The starting design was a 115-residue nanobody, modelled with all three of its binding loops and part of its framework against a bacterial cupin domain-containing protein.

Target sequence: MQDSFIKLTDFDKSAIYLTDYSGFSEWERHPAGDELVHVIEGETTLVLLNDGIESKNKLLSGEFLVVPQGVWHRFESPKGLKVLTITPPPTEHSIIKPG

Starting nanobody: QVQLVESGGGLVQAGGSLRLSCAASGFTVSLAAMAWYRQAPGKEREWVAAIYVPRGRTKYADSVKGRFTISRDNAKNTVYLQMNSLKPEDTAVYYCYVRSSDDYWGQGTQVTVSA

A model of the two together, with the target as the first chain:
Amino acid sequence: MQDSFIKLTDFDKSAIYLTDYSGFSEWERHPAGDELVHVIEGETTLVLLNDGIESKNKLLSGEFLVVPQGVWHRFESPKGLKVLTITPPPTEHSIIKPG
Amino acid sequence: QVQLVESGGGLVQAGGSLRLSCAASGFTVSLAAMAWYRQAPGKEREWVAAIYVPRGRTKYADSVKGRFTISRDNAKNTVYLQMNSLKPEDTAVYYCYVRSSDDYWGQGTQVTVSA
Repeated sequence: MQDSFIKLTDFDKSAIYLTDYSGFSEWERHPAGDELVHVIEGETTLVLLNDGIESKNKLLSGEFLVVPQGVWHRFESPKGLKVLTITPPPTEHSIIKPG
Repeated sequence: QVQLVESGGGLVQAGGSLRLSCAASGFTVSLAAMAWYRQAPGKEREWVAAIYVPRGRTKYADSVKGRFTISRDNAKNTVYLQMNSLKPEDTAVYYCYVRSSDDYWGQGTQVTVSA
């Protein structure tokens, strides 16, 4: 998943990334701040994990969602996704569902 | 629908080698990161190695780094774990894992390394 994101530029304490991706990502979280997730083309189900409970959020082209600081999340995009994010480093990863 | 089937385990002397295979069906192995885990008797399941998508970057647990190699063959829809310089401490049931919209584990394959 990390291999698919292209850093476009720095933005304050974050960076703007773009990726064109098909498939299912690992779990990620950004302990330093909120992340903007903005679907440019295609679709994703953005899964957020709060207190062990998964919240599945369908995002279509043109839609966005803010992932709160420290919240584990993953993309489910088997049909394809072009997404722009504003993401504060660092990023933590887990293949297995955390907690 | 998704199934993962491990094979290639067995009994081997210390210093030997084995290659494990994880054949996937109902899922295309290039769509998600896949990992090998292992569980020794009386111990918790531990992560061993992962192969990421789309470019196939790999990562390894410190205990196996330099001895084990994870790889992916997209044409055969299979992930491999090449295990070299095996030690008795590597004795465990080895599991293949992927998460698509749900978690999938293989049934496991036993690896036994004799002194």

Residues were numbered sequentially along each chain, not by an antibody scheme. The binder's CDR1 loop lay over target Gly23 and Phe24, while CDR2 reached the target's N-terminus and Glu26. CDR3 met target Phe24, Glu54 and Arg74, and the binder's Ala35, Tyr37, Tyr97 and Trp105 covered a hydrophobic patch formed by target Ile95 and Ile96. Every structure and effect on binding described here was a computed estimate, plausible but never measured.

The first step changed Ala33 to Leu in CDR1 and Ser101 to Ala in CDR3. Ala33 had grazed target Phe24, Glu26 and Ile95, and Ser101 had brushed target Phe24, Lys56 and Glu76. With both changes included, the binder was predicted to fall far short of the parent sequence, meaning the best design so far. No reliable pose emerged, and neither change could be blamed alone.

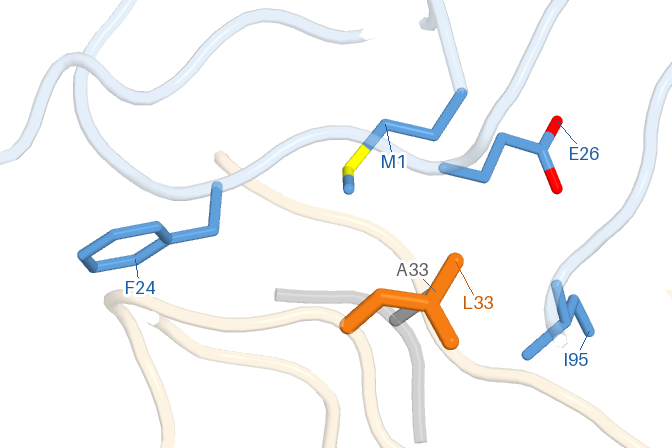
Ala33 to Leu, with the old side chain gray, the new one orange, and target Phe24, Glu26 and Ile95 blue. These views use one predicted model apiece and draw its polar contacts as dashes; some don't hold up in repeat predictions, and the text doesn't count them.

The second step paired Leu31 to Val with Arg99 to Gln. Leu31, in CDR1, had rested on target Gly23 and Phe24, sharing a backbone hydrogen bond with the latter. Arg99, in CDR3, had lain against target Trp27 and Arg74 and formed a salt bridge with Glu54. When binding was computed, the result was a large loss. The placement became uncertain, perhaps because neutral glutamine could not keep the salt bridge.

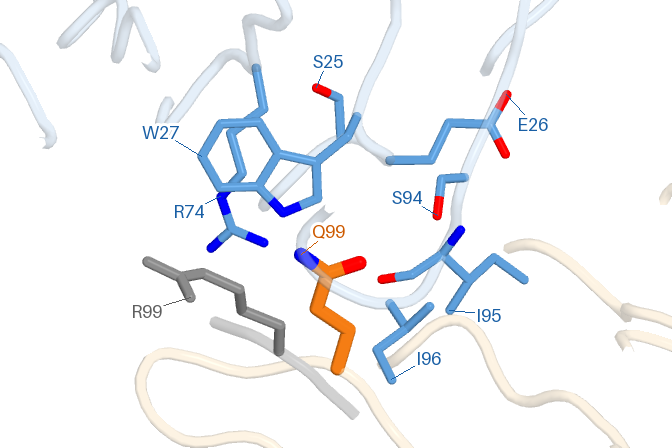
Arg99 to Gln, near target Trp27, Arg74 and Ile95.

Next came Phe27 to Leu and Ala33 to Arg, both in CDR1. The phenylalanine had leaned on target Phe24, and the alanine had skimmed Phe24, Glu26 and Ile95. Placed in the parent sequence, the pair shifted predicted binding sharply downward. No dependable structure showed whether the missing ring or the long, charged newcomer was responsible.

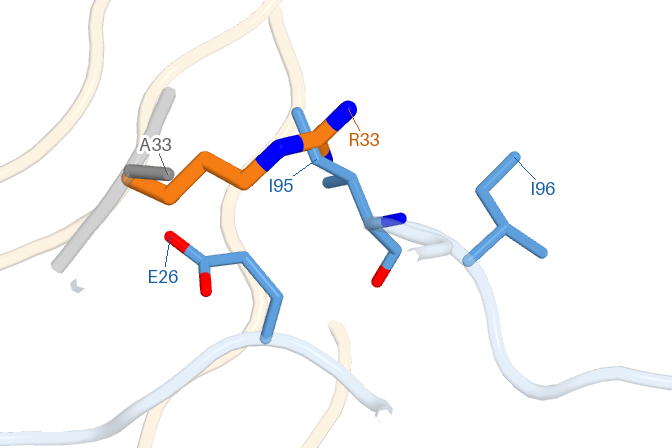
Ala33 to Arg, laid onto the earlier pose beside target Glu26, Ile95 and Ile96.

The fourth step looked at Leu31 to Trp, Tyr52 to Phe and Tyr97 to Phe. On the target, the leucine had touched Gly23 and Phe24, the CDR2 tyrosine Glu26 and Ile95, and the CDR3 tyrosine Ile95 and Ile96. The prediction was much weaker binding. Without a settled pose, the indole's bulk could not be separated from the loss of the hydroxyls.

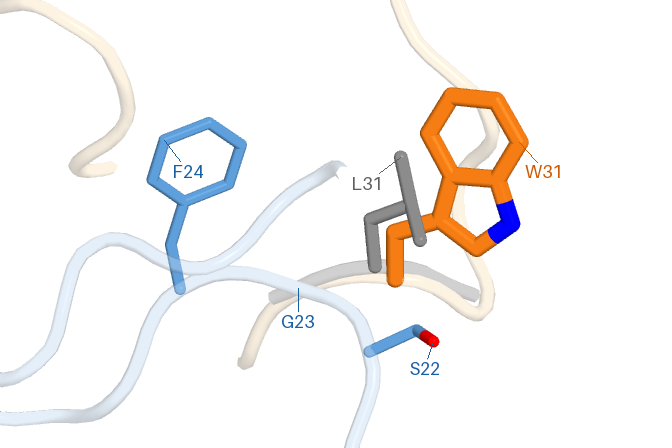
Leu31 to Trp, laid onto the earlier pose beside target Ser22, Gly23 and Phe24.

Ser100 to Asn was then tried alone. This CDR3 serine had sat against target Phe24, with a backbone hydrogen bond to Arg74. Carrying the asparagine, the binder was expected to trail the parent sequence by a wide margin. It found no convincing position on the target, so contacts offered no explanation.

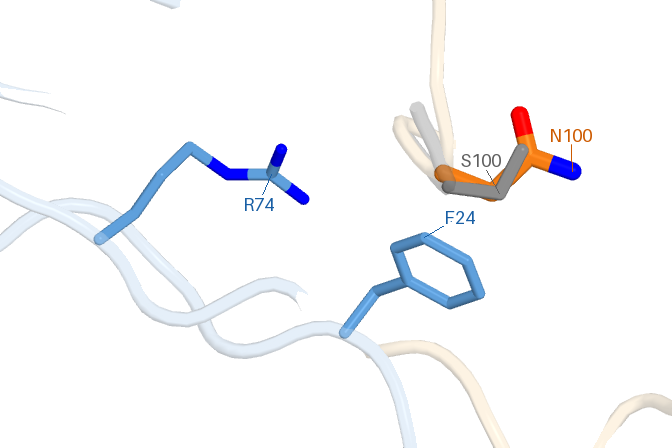
Ser100 to Asn, with target Phe24 and Arg74.

The sixth step combined Leu31 to Met with Ser101 to Tyr. The leucine had covered target Gly23 and Phe24, whereas the serine had hardly reached Phe24, Lys56 and Glu76. The modelled result was a large gain in binding, and this variant became the parent sequence. Met31 kept the backbone bond to target Phe24 and extended across Ser22, Gly23 and Pro78, while Tyr101 settled against target Phe24 and Glu76. The ring probably buried surface that serine had left open, although this step did not divide the credit.

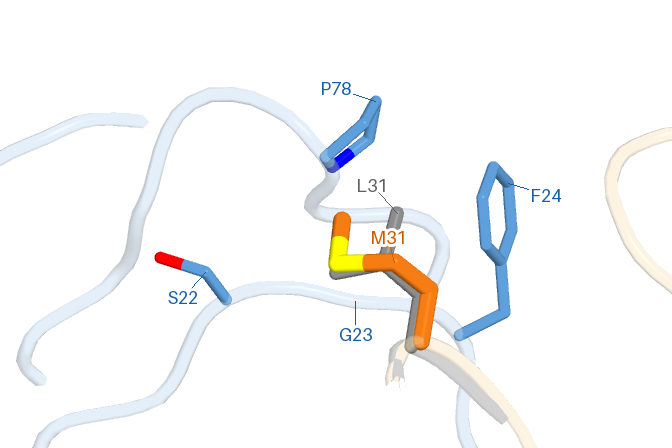
Leu31 to Met, among target Ser22, Gly23, Phe24 and Pro78.

Arg99 to Ser followed. The arginine had paired with target Glu54 while lying against the similarly charged target Arg74. Introduced into the new parent sequence, serine lowered predicted binding steeply. The backbone bond to target Arg74 survived, but the salt bridge vanished, and the binder's Phe27 and Tyr101 came away from target Phe24 and Glu76, respectively. Arginine's reach and charge pairing apparently outweighed any repulsion from its positive neighbour.

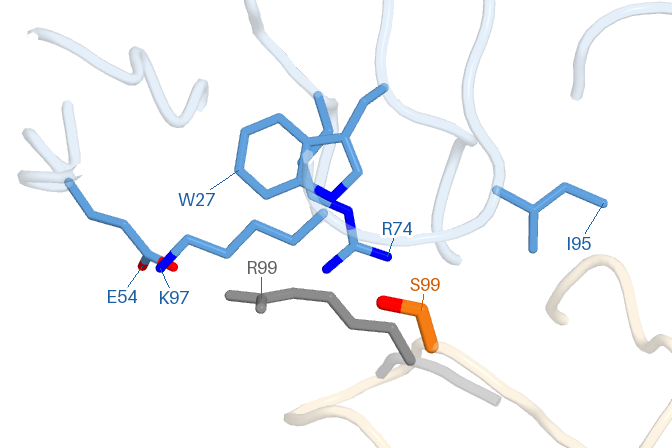
Arg99 to Ser, near target Trp27, Glu54 and Arg74.

The eighth step examined Tyr52 to Ser and Pro54 to Arg in CDR2. The tyrosine had pressed on target Glu26 and Ile95, and the proline on Asp3 and Ser4. The computed verdict was greatly reduced binding. Arg54 formed a salt bridge with target Asp3, but Ser52 scarcely reached target Glu26. An ion pair near a chain end may have been poor compensation for aromatic packing and proline's rigidity.

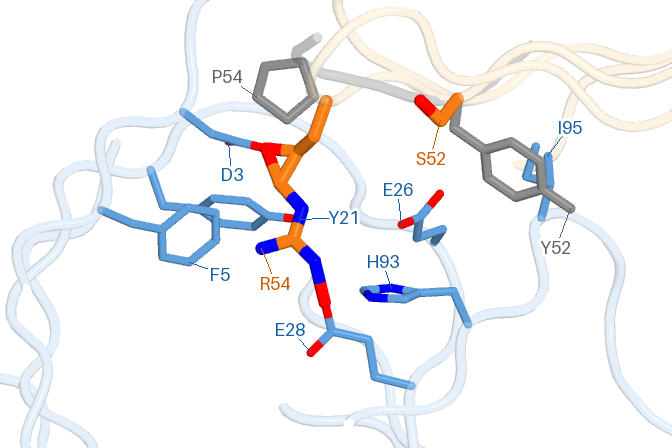
Pro54 to Arg and Tyr52 to Ser, with the old binder laid onto the new pose near target Asp3, Glu26 and Ile95.

Ala35 to Leu, Ser100 to Trp and Tyr101 to Asp arrived together. The alanine had contacted target Ile95, the serine Phe24 and Arg74, and the tyrosine Phe24 and Glu76. With this set present, binding was predicted to lie far below that of the parent sequence. No trustworthy pose remained. Crowding by the larger side chains was one possible cause, and repulsion between Asp101 and target Glu76 another.

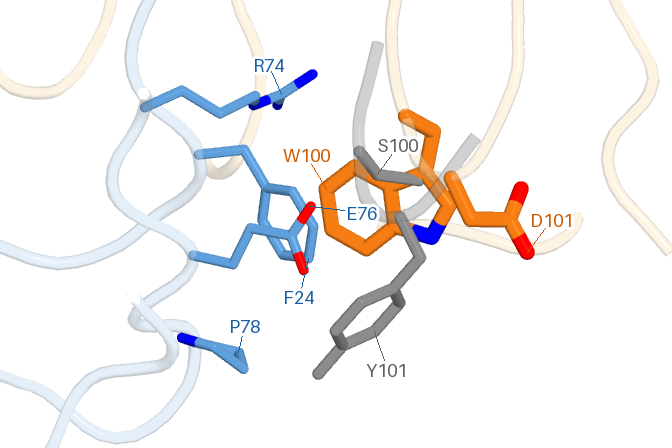
Ser100 to Trp and Tyr101 to Asp, beside target Phe24, Arg74 and Glu76.

The tenth step changed Tyr52 to Phe, beside target Glu26 and Ile95, and Tyr101 to Asn, beside target Phe24 and Glu76. The estimate of binding showed a heavy loss. Phe52 retained its neighbours and added target Gln2, whereas Asn101 made only glancing contact. This suggested that the missing ring at position 101 accounted for at least part of the cost.

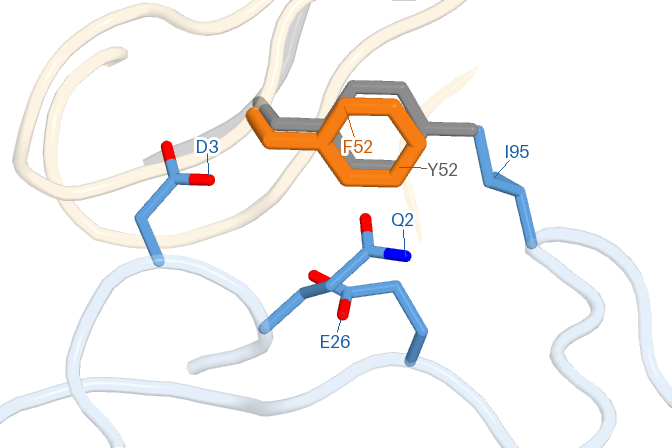
Tyr52 to Phe, with target Gln2, Glu26 and Ile95.

The next variant carried Tyr52 to Arg, Val53 to Ala and Ser100 to Gln. The tyrosine had lain on target Glu26 and Ile95, the valine had bonded backbone to backbone with Met1, and the serine had met Phe24 and Arg74. Set into the parent sequence, these changes strongly weakened modelled binding. Arg52 paired with target Glu26 but left Ile95, Ala53 lost the backbone bond, and Gln100 preserved serine's contacts. CDR1 also shed packing against target Phe24 and Pro78, so the new salt bridge seemingly could not offset a wider loosening.

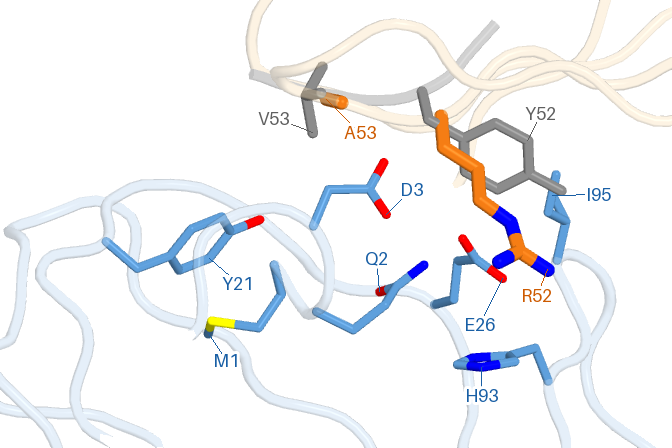
Tyr52 to Arg and Val53 to Ala, near target Met1, Asp3, Glu26 and Ile95.

The twelfth step considered Ala32 to Val, Val53 to Phe and Pro54 to Arg. The alanine had grazed target Phe24, the valine had held the backbone of Met1, and the proline had rested on Asp3 and Ser4. The forecast was much poorer binding. Val32 met target Phe24, and Phe53 spread over target Tyr21, Phe24 and Ser25, but the backbone bond disappeared and Arg54 touched little. Releasing the target's N-terminus may have cost more than the new packing repaid.

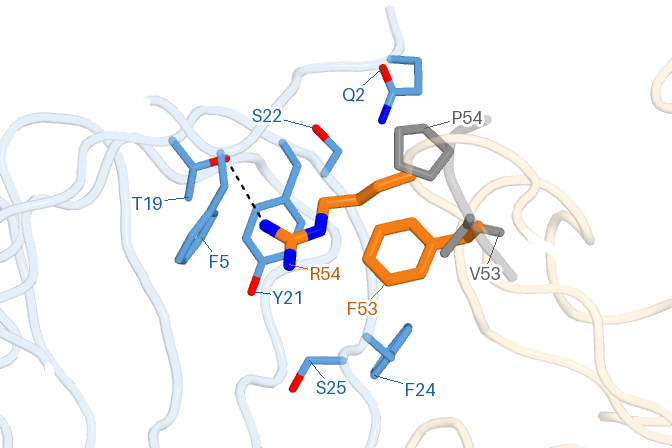
Val53 to Phe and Pro54 to Arg, near target Phe5, Tyr21, Phe24 and Ser25.

Tyr52 to Phe then returned alongside Ser100 to Ile. The tyrosine had adjoined target Glu26 and Ile95, and the serine Phe24 and Arg74. A binder containing both changes was expected to underperform the parent sequence. Both new residues kept those contacts, and Phe52 added target Asp3, but CDR1 lost some packing on target Ser22 and Phe24. These mixed shifts gave no clear reason for the decline.

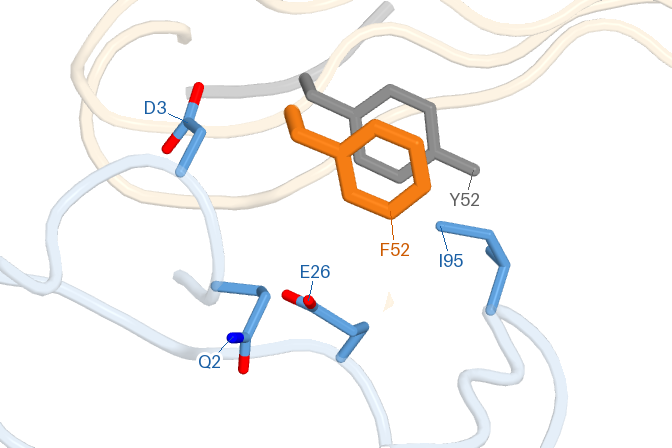
Tyr52 to Phe, beside target Gln2, Asp3, Glu26 and Ile95.

The fourteenth step joined Ala33 to Tyr with Arg57 to Tyr. In this parent sequence both residues made only faint contact, the alanine with target Phe24 and Ile95 and the CDR2 arginine with Gln2 and Asp3. Binding, as calculated, suffered a large loss. The complex had no well-defined arrangement, leaving it unclear which ring was poorly accommodated.

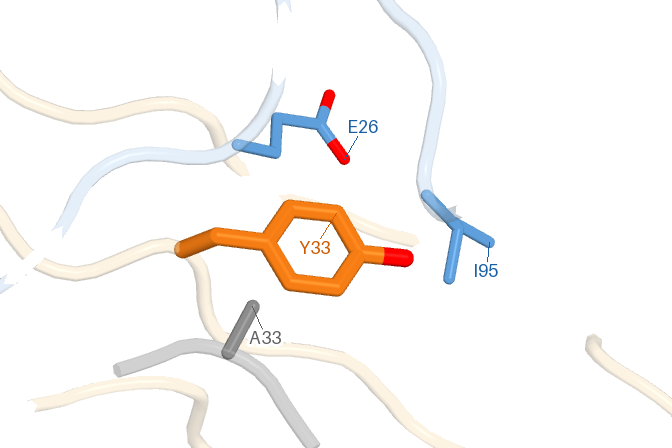
Ala33 to Tyr, with target Glu26 and Ile95.

Ala33 to Ile was tested alone, at the same loose contact with target Phe24 and Ile95. Placed in the parent sequence, it shifted predicted binding favorably and was carried forward. Ile33 fitted against target Glu26 and Ile95, taking over that packing from the binder's Tyr52, while Arg57 closed onto target Asp3 with a backbone hydrogen bond. A compact, β-branched side chain probably filled spare room. Leucine, arginine and tyrosine had appeared here only with other changes, so a strict shape preference remained unproven.

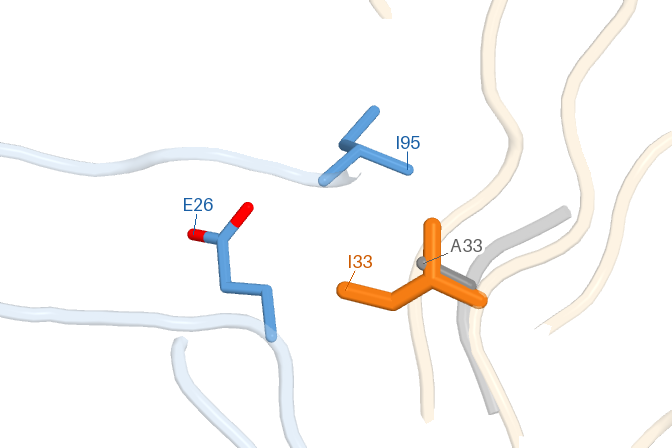
Ala33 to Ile, with target Glu26 and Ile95.

The sixteenth step looked at Thr28 to Asp and Met31 to Leu in CDR1. The threonine had no persistent target contact, while the methionine spanned target Ser22, Gly23 and Pro78. The prediction was essentially unchanged binding, and the parent sequence was retained. Asp28 stayed clear of the target, and Leu31 gave up target Pro78 but kept the backbone bond to Phe24. Either hydrophobic side chain seemed adequate there.

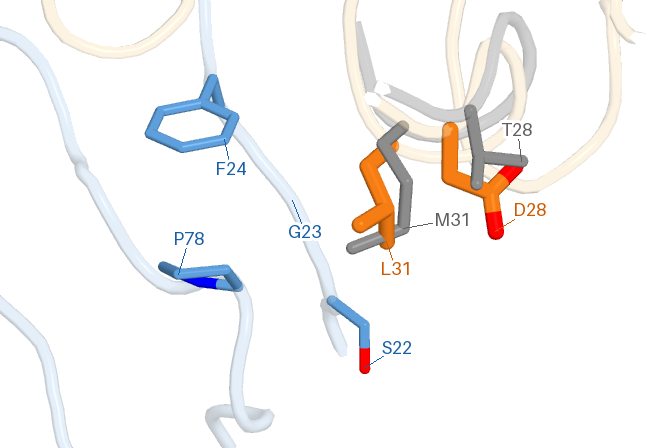
Met31 to Leu and Thr28 to Asp, with target Ser22, Gly23, Phe24 and Pro78.

Thr28 to Asp and Met31 to Leu were then repeated with Ser100 to Asn, replacing the serine next to target Phe24 and Arg74. With all three included, the binder was predicted to outbind the parent sequence, which it replaced. Asn100 kept serine's contacts, Tyr52 both packed against and hydrogen-bonded to target Glu26, and Pro54 exchanged target Asp3 for Tyr21. Comparison with the preceding step pointed to the asparagine, despite its severe cost in the starting design. Its value apparently depended on the surrounding sequence, though its own contacts did not reveal why.

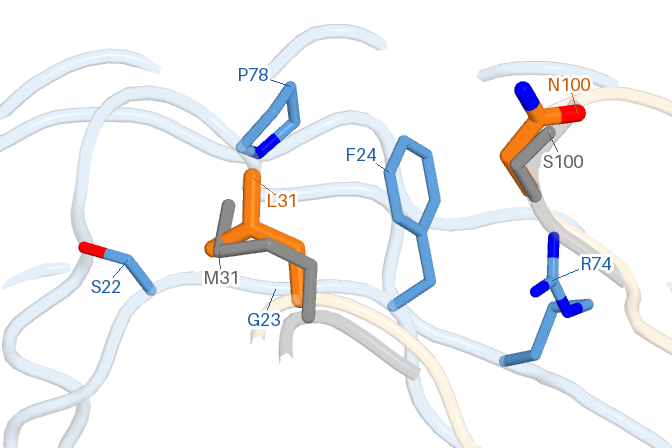
Met31 to Leu and Ser100 to Asn, with target Ser22, Gly23, Phe24 and Arg74.

The eighteenth step isolated Tyr101 to Asn, replacing the ring that lay against target Phe24 and Glu76. Computed binding showed a loss relative to the parent sequence. Asn101 formed a hydrogen bond with target Glu76 but no longer covered Phe24, suggesting that broad packing was worth more here than a small polar contact.

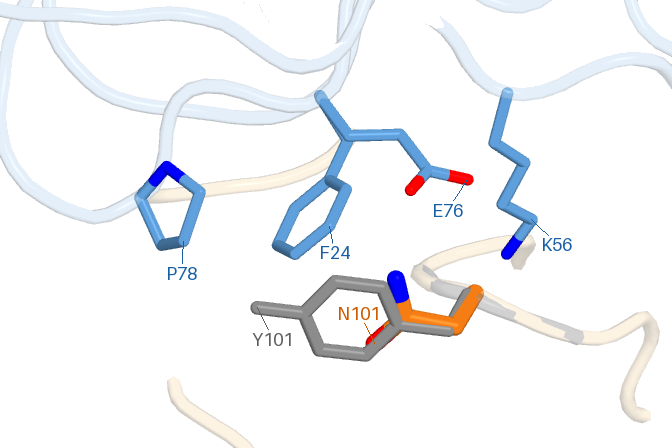
Tyr101 to Asn, near target Phe24, Lys56 and Glu76.

The best design came from the seventeenth step and was predicted to bind far better than the start, with a confidently modelled interface. It carried Thr28 to Asp, Ala33 to Ile, Ser100 to Asn and Ser101 to Tyr, position 31 having returned to leucine.

Final nanobody: QVQLVESGGGLVQAGGSLRLSCAASGFDVSLAIMAWYRQAPGKEREWVAAIYVPRGRTKYADSVKGRFTISRDNAKNTVYLQMNSLKPEDTAVYYCYVRNYDDYWGQGTQVTVSA

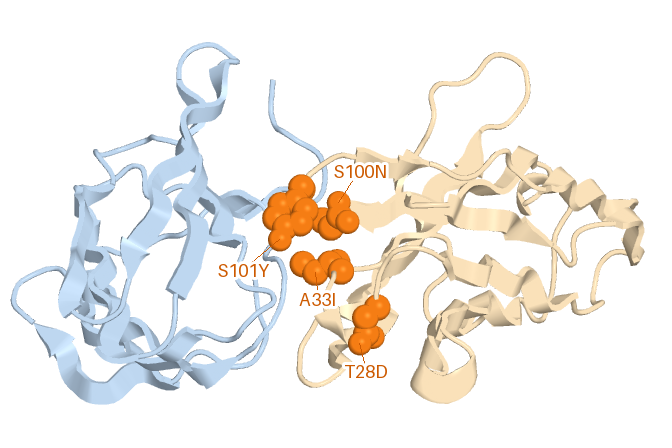
The whole final complex, with the target pale blue, the binder pale orange and side chains that differ from the start as orange spheres.

Overall, the predictions favored a binder that surrounded target Phe24 while holding its charged neighbours. The clearest preferences were a long, positive arginine at binder position 99 for target Glu54, an aromatic tyrosine at 101 for target Phe24 and Glu76, and a compact, hydrophobic isoleucine at 33 beside target Glu26. Position 31 accepted leucine or methionine, while asparagine at 100 helped only in the later sequence. The binder's Ala35, Tyr37, Tyr97 and Trp105 still covered target Ile95 and Ile96, and CDR2 held target Asp3 through backbone hydrogen bonds, though neither feature was tested in isolation.

The predictions argued against replacing the binder's Arg99 or Tyr101 with small polar residues. Less directly, since these changes came in combinations, they discouraged arginine or tyrosine at position 33 and replacement of Tyr52, Val53 or Pro54. New salt bridges and hydrogen bonds did not improve predicted binding in the variants that gave up established packing to make them.